Student: The target is an antibiotic biosynthesis monooxygenase from Bacillaceae, with this sequence: MNIYLASGTFDFLVKKYAKQIDQQSLIAMQVYGDENAVLLHETSGPSIFAAPRKYETVFDKGDFSDKKYAVMNHIPVTDEHKPLFEQNIKRSLEQIDSQISTYRFIRPLKGDTYIILSVWAERKDFIIWKQKNSTLDSPITGDPTNGGIFQHAMFNGKAYLLELTISS

The starting design is an 88-residue minibinder: MPPELESEEELEERYSERDIAAAYEYLAYRAAAAGNPEEAEQLRAALQRFRENDDEDLALMFFFFFYGRFRRQLGGKTLAEIFEEVRQ

Computed backbone of the complex, before any changes:
Amino acid sequence: MNIYLASGTFDFLVKKYAKQIDQQSLIAMQVYGDENAVLLHETSGPSIFAAPRKYETVFDKGDFSDKKYAVMNHIPVTDEHKPLFEQNIKRSLEQIDSQISTYRFIRPLKGDTYIILSVWAERKDFIIWKQKNSTLDSPITGDPTNGGIFQHAMFNGKAYLLELTISS
Amino acid sequence: MPPELESEEELEERYSERDIAAAYEYLAYRAAAAGNPEEAEQLRAALQRFRENDDEDLALMFFFFFYGRFRRQLGGKTLAEIFEEVRQ
């Protein structure tokens, strides 16, 4: 299964892809408290975006039905560490599997930055979970490499987290 | 007429790599001048990734998102206006 991402302003992207969003072929997500957005196309086929960021799913659970909030954790990993990283993340997600109904662990087709997407019924469900479960090395909200495998100046030397509202 | 840029795709369609790099430098300078040195450093690191074709699509997302955050601080300038300034 492939995941394709496109970025831009929310108002523009929702207008441009209104039909596909209405048909539930795309998931439109607005950065929380911001005008920017990420659209997600999950398919076994090619992207509908002209210039997408391209990923393949490594490990996943659930679907986006009735979900209103998403958290995207961006984790850069060097080529030599990717196999161990993928194994470690799969194990970490299995350990919290009962706590999260929907997630996508996705590998970039080009570059070194993985995304761990978690999807929640509402923002409050994520906040409650974060208060009880989030650690510095959490795959959902933290740096699961513990800063020891990879340093990335673009991310201030740690993972980069986006929180987004999912529009219907 | 040069409409406002509202997506990463349009940015790549309308502007050269040189123009985009100059705009990165401009935004990094403005972030530092506004008292945001960490964001300036992130923008310069994203620029390096863009120039090296190493996570360049993610670097373009950062460029576009940082512009969105600083739009009001820049007095409402469009990306087209910023590109015109950096070409001079």

Where do they meet?

Tutor: The binder's N-terminal loop and first helix lie along the target's strand around Ser7 and Thr9, beside its helical residues Phe12 and Lys16. The binder's third and fourth helices cover nearby strands and loops, from the target's Glu35 across to its Asp112. All structures and outcomes here are computed, with no affinity measured. Each mutant is built on and compared with the best design so far, called the reference.

Student: What happens with Glu6 to Asn, Asp57 to Pro and Phe64 to Met together?

Tutor: Predicted affinity is higher, and this mutant becomes the reference. In the N-terminal loop, Asn6 keeps the backbone hydrogen bond to the target's Thr9 and the packing on its Phe12, but gives up another hydrogen bond to Thr9. In the fourth helix, Pro57 rests on the target's Arg53 as Asp did, while Met64 only grazes the target where Phe lay against Gly8 and Thr9. The binder's Asp55 also loses hydrogen bonds. These contacts don't explain the gain, and no single substitution can take the credit.

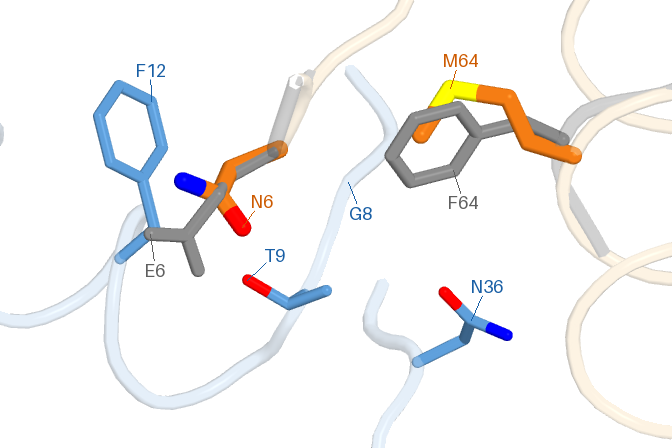
Glu6 to Asn and Phe64 to Met near Gly8, Thr9, Phe12 and Asn36, with old side chains gray, new ones orange and target residues blue. Throughout, dashed lines are the polar contacts of just the one model drawn; only those that persist from model to model count as bonds in the text.

Student: And Phe65 to Tyr?

Tutor: The modelled interaction gets weaker. From the fourth helix, Phe65 packs against the target's Ser7, Val31, Asn36, Val38 and Leu162. Tyr loses Ser7 and Val38, and its hydroxyl finds no hydrogen bond with the target. This largely nonpolar patch probably suits the plain ring better, and Phe stays.

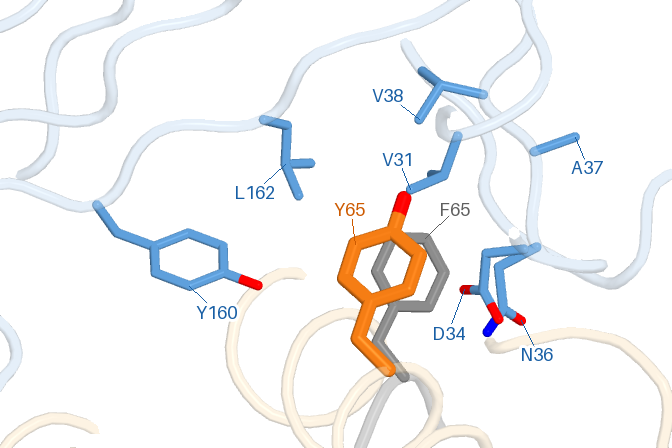
Phe65 to Tyr, with the target's Val31, Asn36, Val38 and Leu162.

Student: What about Glu8 to Gln?

Tutor: Predicted affinity rises, so Gln8 is carried forward. This first-helix residue keeps its backbone hydrogen bond to the target's Ser7, but trades its other Ser7 contacts for a hydrogen bond to the backbone of the target's Ala51. An amide can donate to a backbone carbonyl, which a charged carboxylate cannot, and that may be the advantage.

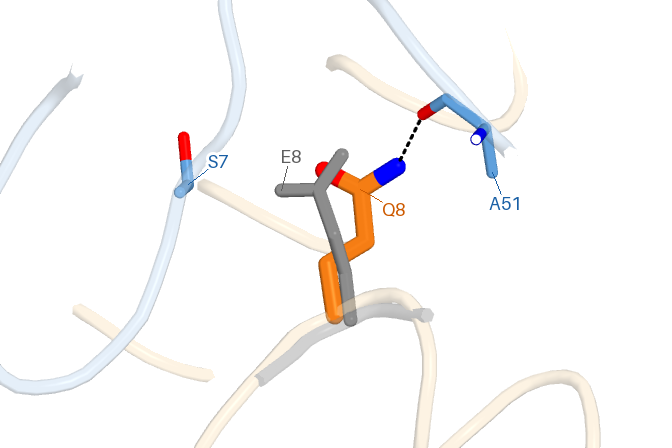
Glu8 to Gln, with the target's Ser7 and Ala51.

Student: How does Arg69 to Tyr fare?

Tutor: Predicted affinity is lower, so Arg remains. From the fourth helix it hydrogen-bonds to the target's Tyr160, whereas the replacement makes no lasting contact. The stiffer ring presumably cannot follow the path of the long, flexible Arg.

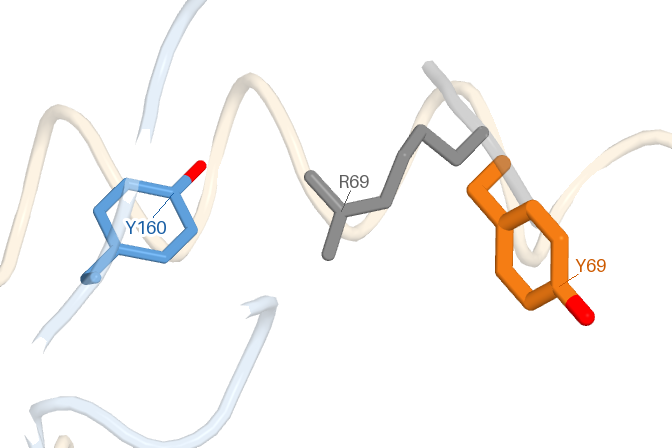
Arg69 to Tyr, with the target's Tyr160.

Student: What does Glu9 to Asp do?

Tutor: It makes the modelled interaction much weaker and is dropped. Glu9, in the first helix, forms a salt bridge with the target's Lys16. Asp still packs on the target's Ala50 and gains hydrogen bonds to the backbone there and at Ala51, but the bridge is gone. With the same charge and one methylene less, it seems to lack the reach.

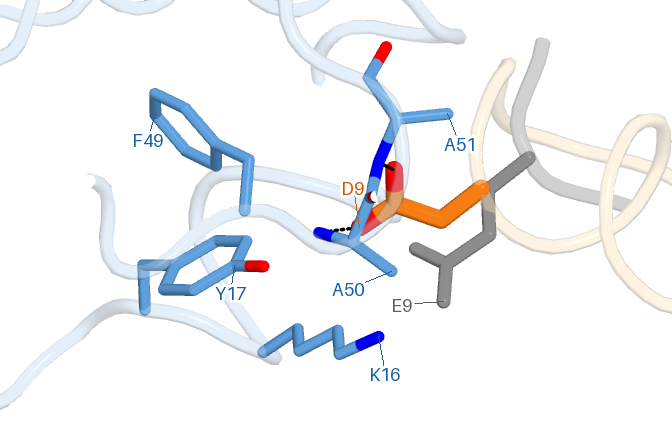
Glu9 to Asp, with the target's Lys16, Ala50 and Ala51.

Student: And Ala46 to Leu?

Tutor: The modelled interaction gets stronger, and Leu46 joins the reference. Neither side chain at this third-helix position touches the target consistently. Elsewhere, the binder's Gln8 gains a hydrogen bond to the backbone of the target's Ser7, while Phe65 loses its packing on that residue. Leu might adjust how the binder's helices sit, but the contacts leave the cause open.

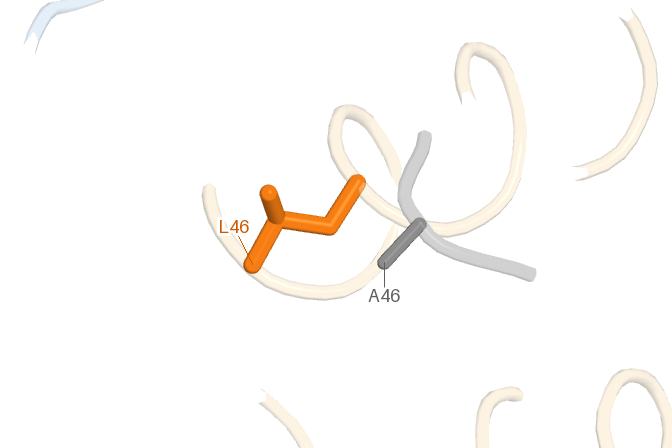
Ala46 to Leu, with no target residue near enough to be drawn.

Student: What about the binder's Ser7 to Tyr?

Tutor: Predicted affinity falls steeply, and Ser is kept. This small loop residue lies against the target's Phe12. With Tyr, the binder cannot be placed reliably, so its contacts are uncertain. Crowding by the large ring is plausible, but only a guess.

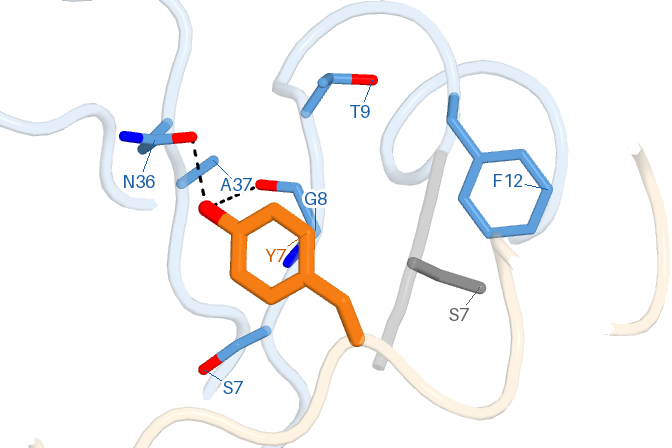
The binder's Ser7 to Tyr, with the target's Gly8, Thr9 and Phe12.

Student: What comes of Asn6 to Phe?

Tutor: A much lower predicted affinity, so Asn stays. Phe keeps the backbone pairing with the target's Thr9 but packs on that residue instead of Phe12, which the binder's Leu5 now touches. The binder's Gln8 loses a hydrogen bond, and its Arg71 loses the salt bridge to the target's Glu35. The bulky ring may shift the binder enough to disturb distant contacts.

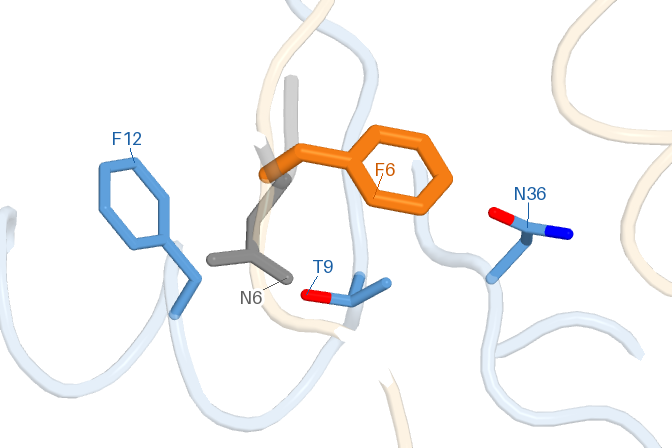
Asn6 to Phe, with the target's Thr9, Phe12 and Asn36.

Student: And Arg71 to His?

Tutor: The modelled interaction weakens sharply, and the reference stands. Arg71 reaches from the fourth helix to pair with the target's Glu35, while His holds no steady contact. Being shorter and mostly neutral, His is probably a poor partner for that carboxylate.

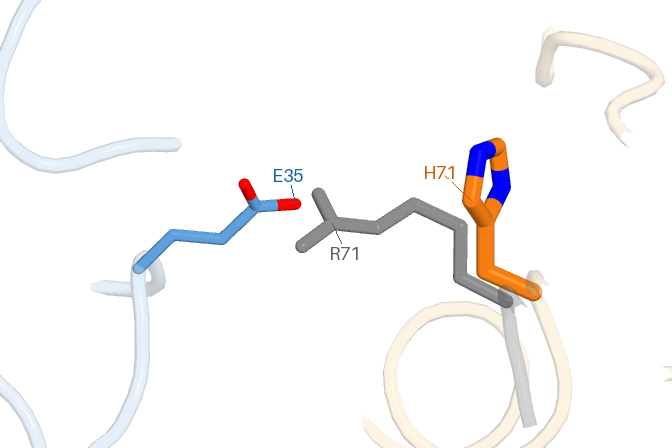
Arg71 to His, with the target's Glu35.

Student: What if Asn6 goes back to Glu?

Tutor: Predicted affinity is far lower, so Asn is retained. Glu keeps the contacts with the target's Thr9 and Phe12 and even adds hydrogen bonding and packing at Thr9, so the contacts don't account for the drop. This does isolate one of the first mutant's substitutions: in the present background, Asn is preferred. Since Phe also fares poorly, a small neutral side chain may fit best.

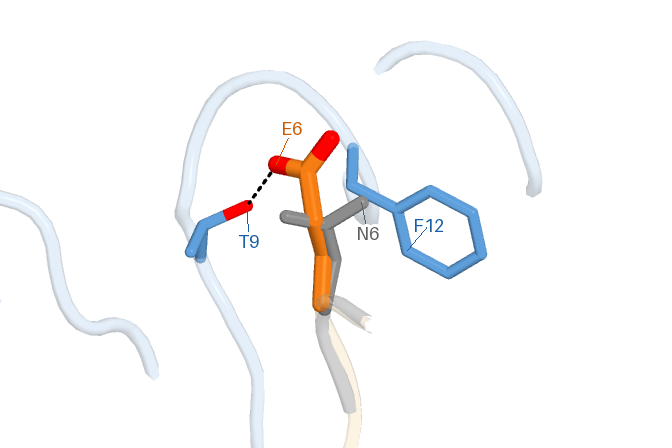
Asn6 to Glu, with the target's Thr9 and Phe12.

Student: How does Glu9 to Asp fare with Leu46 present?

Tutor: Predicted affinity is again lower, though by less than before, and Glu stays. Asp keeps the packing on the target's Ala50 and Ala51 and hydrogen-bonds to their backbone, but once more loses the bridge to Lys16. Seeing that trade in both backgrounds supports the idea that length matters.

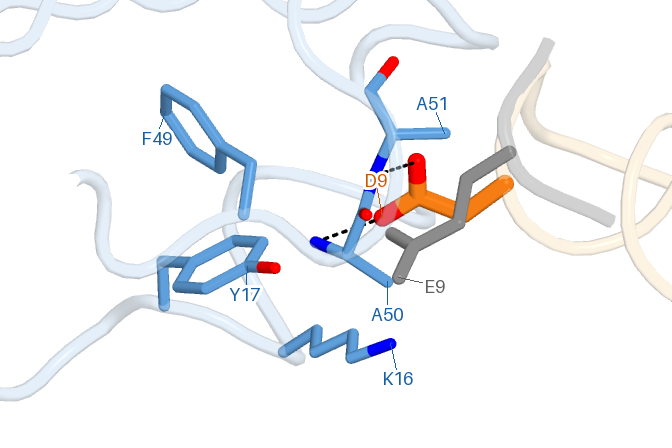
Glu9 to Asp, with the target's Lys16, Ala50 and Ala51.

Student: And Gln8 to Asp?

Tutor: The modelled interaction gets much weaker, leaving Gln in place. Asp keeps hydrogen bonds to the target's Ser7 and packs on Ala6 and Ser7, but loses the bond to the Ala51 backbone. Like the original Glu, it lacks an amide donor, and it is shorter too, which may compound the problem.

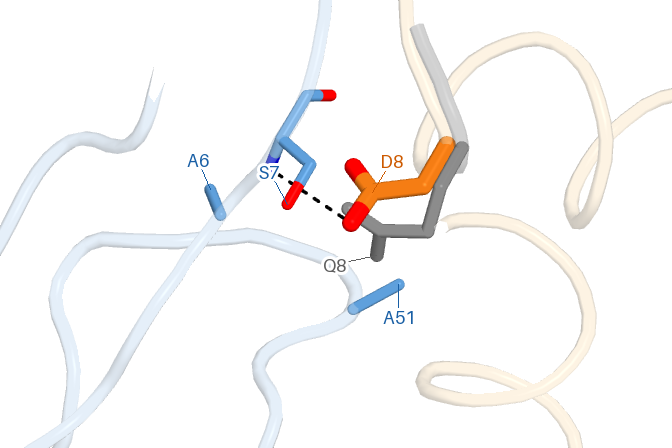
Gln8 to Asp, with the target's Ala6, Ser7 and Ala51.

Student: What about Gly68 to Ser?

Tutor: Predicted affinity goes up, and the reference now carries Ser68. Gly, in the fourth helix, only brushes the target's Asn36. Ser hydrogen-bonds to the target's Asp34, and the binder's Phe65 gains packing on the target's Tyr160. A small hydroxyl likely suits this acidic loop, and replacing Gly may also steady the helix.

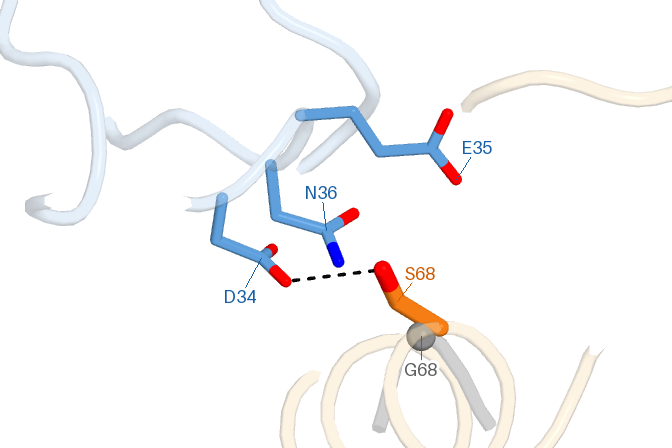
Gly68 to Ser, with the target's Asp34, Glu35 and Asn36.

Student: What happens with Arg49 to Phe?

Tutor: There is a large fall in predicted affinity, so Arg is kept. From the third helix, Arg49 packs on the target's Pro76, forms a salt bridge with Asp112 and hydrogen-bonds to Thr113. Phe keeps Pro76 and adds the target's His152 and Met154, but can make neither polar interaction. The extra packing apparently cannot make up for them.

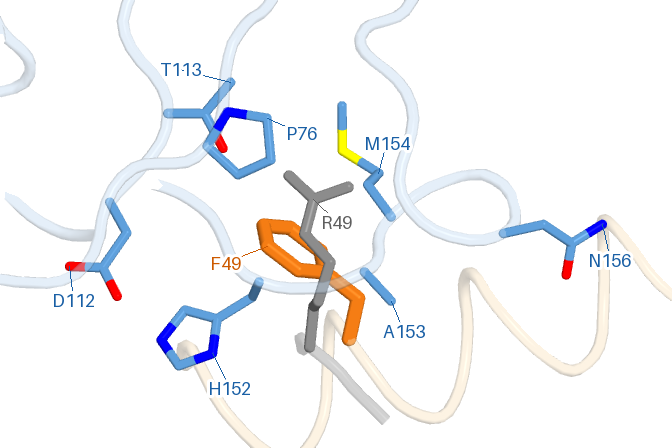
Arg49 to Phe, with the target's Pro76, Asp112, Thr113, His152 and Met154.

Student: And Gln8 to Glu, Glu12 to Lys and Pro57 to Gly together?

Tutor: The modelled interaction is weaker, and none is adopted. Glu8 gains a salt bridge with the target's Arg53 but loses the hydrogen bond to its Ala51. In the first helix, Lys12 gives up Glu's faint contact with Ala51. Gly57 hardly meets Arg53, where Pro packed on both it and the target's Pro52. The result fits the earlier preference for Gln8, but the blame cannot be divided.

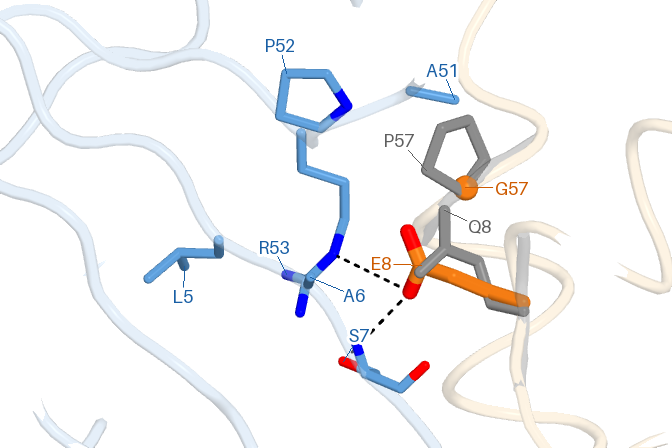
Gln8 to Glu and Pro57 to Gly, with the target's Ser7, Ala51, Pro52 and Arg53.

Student: What does Glu10 to Ile do?

Tutor: Predicted affinity drops a long way, and Glu stays. In the first helix, Glu10 lies against the target's Phe12. Ile might seem a natural partner for a ring, yet this mutant has no dependable binding geometry, so the reason is uncertain. Its branching near the backbone could disturb the local fit.

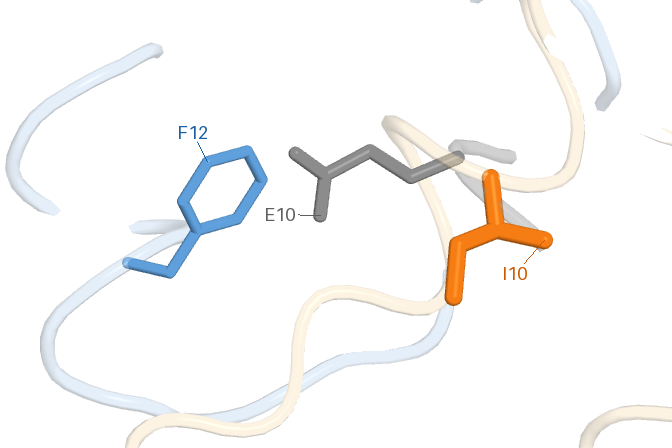
Glu10 to Ile, with the target's Phe12.

Student: And Leu58 to Met?

Tutor: The modelled interaction weakens, so Leu remains. Both side chains pack from the fourth helix onto the target's Arg53 and Thr113. With Met, however, the binder's Arg49 loses its hydrogen bond to Thr113, Pro57 leaves the target's Pro52, and Gln8 loses a hydrogen bond. Leu's branched shape may seat the surrounding residues better.

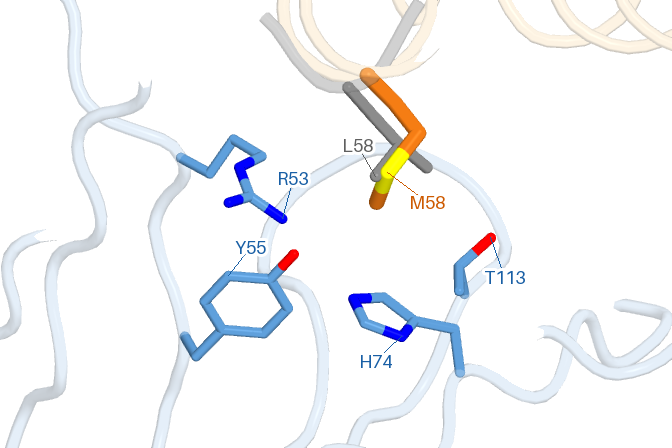
Leu58 to Met, with the target's Arg53, His74 and Thr113.

Student: Which design is best overall?

Tutor: The one carrying Asn6, Gln8, Leu46, Pro57, Met64 and Ser68. Its predicted affinity is far higher than the starting design's, and its interface is modelled with confidence. Its sequence is: MPPELNSQEELEERYSERDIAAAYEYLAYRAAAAGNPEEAEQLRALLQRFRENDDEPLALMFFMFFYSRFRRQLGGKTLAEIFEEVRQ

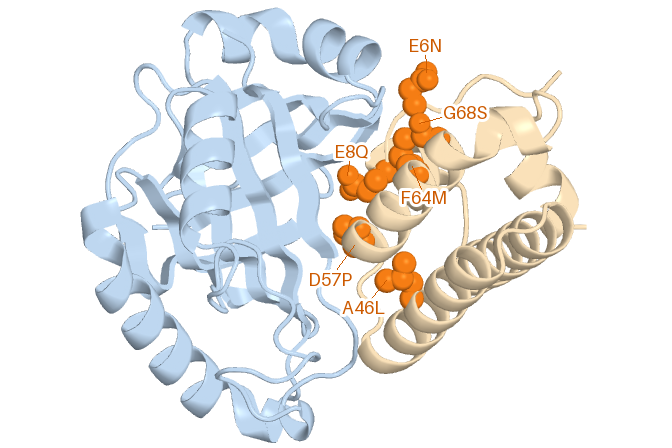
The final complex, with the target pale blue, the binder pale orange and side chains that differ from the start as orange spheres.

Student: So what does this target want from a binder?

Tutor: The predictions favor backbone pairing of binder positions 6 and 8 with the target's Thr9 and Ser7. They prefer Asn at 6, Ser at 7 and Glu at 10 around the target's Phe12, and Gln at 8 to reach its Ala51 backbone. They also favor long charged side chains: the binder's Glu9, Arg49 and Arg71 pair with the target's Lys16, Asp112 and Glu35, respectively.

Along the fourth helix, they favor Leu58 against the target's Arg53 and Thr113, Phe65 on its Val31, Tyr160 and Leu162, Ser68 beside its Asp34, and Arg over Tyr at 69. Leu46 helps for unclear reasons, while Pro57 and Met64 are never tested alone.

The predictions argue against bulky rings at 6 and 7, acids at 6 and 8, Ile at 10, a hydroxyl on the ring at 65, and shortening or neutralizing those salt-bridging side chains, even when new contacts appear in exchange.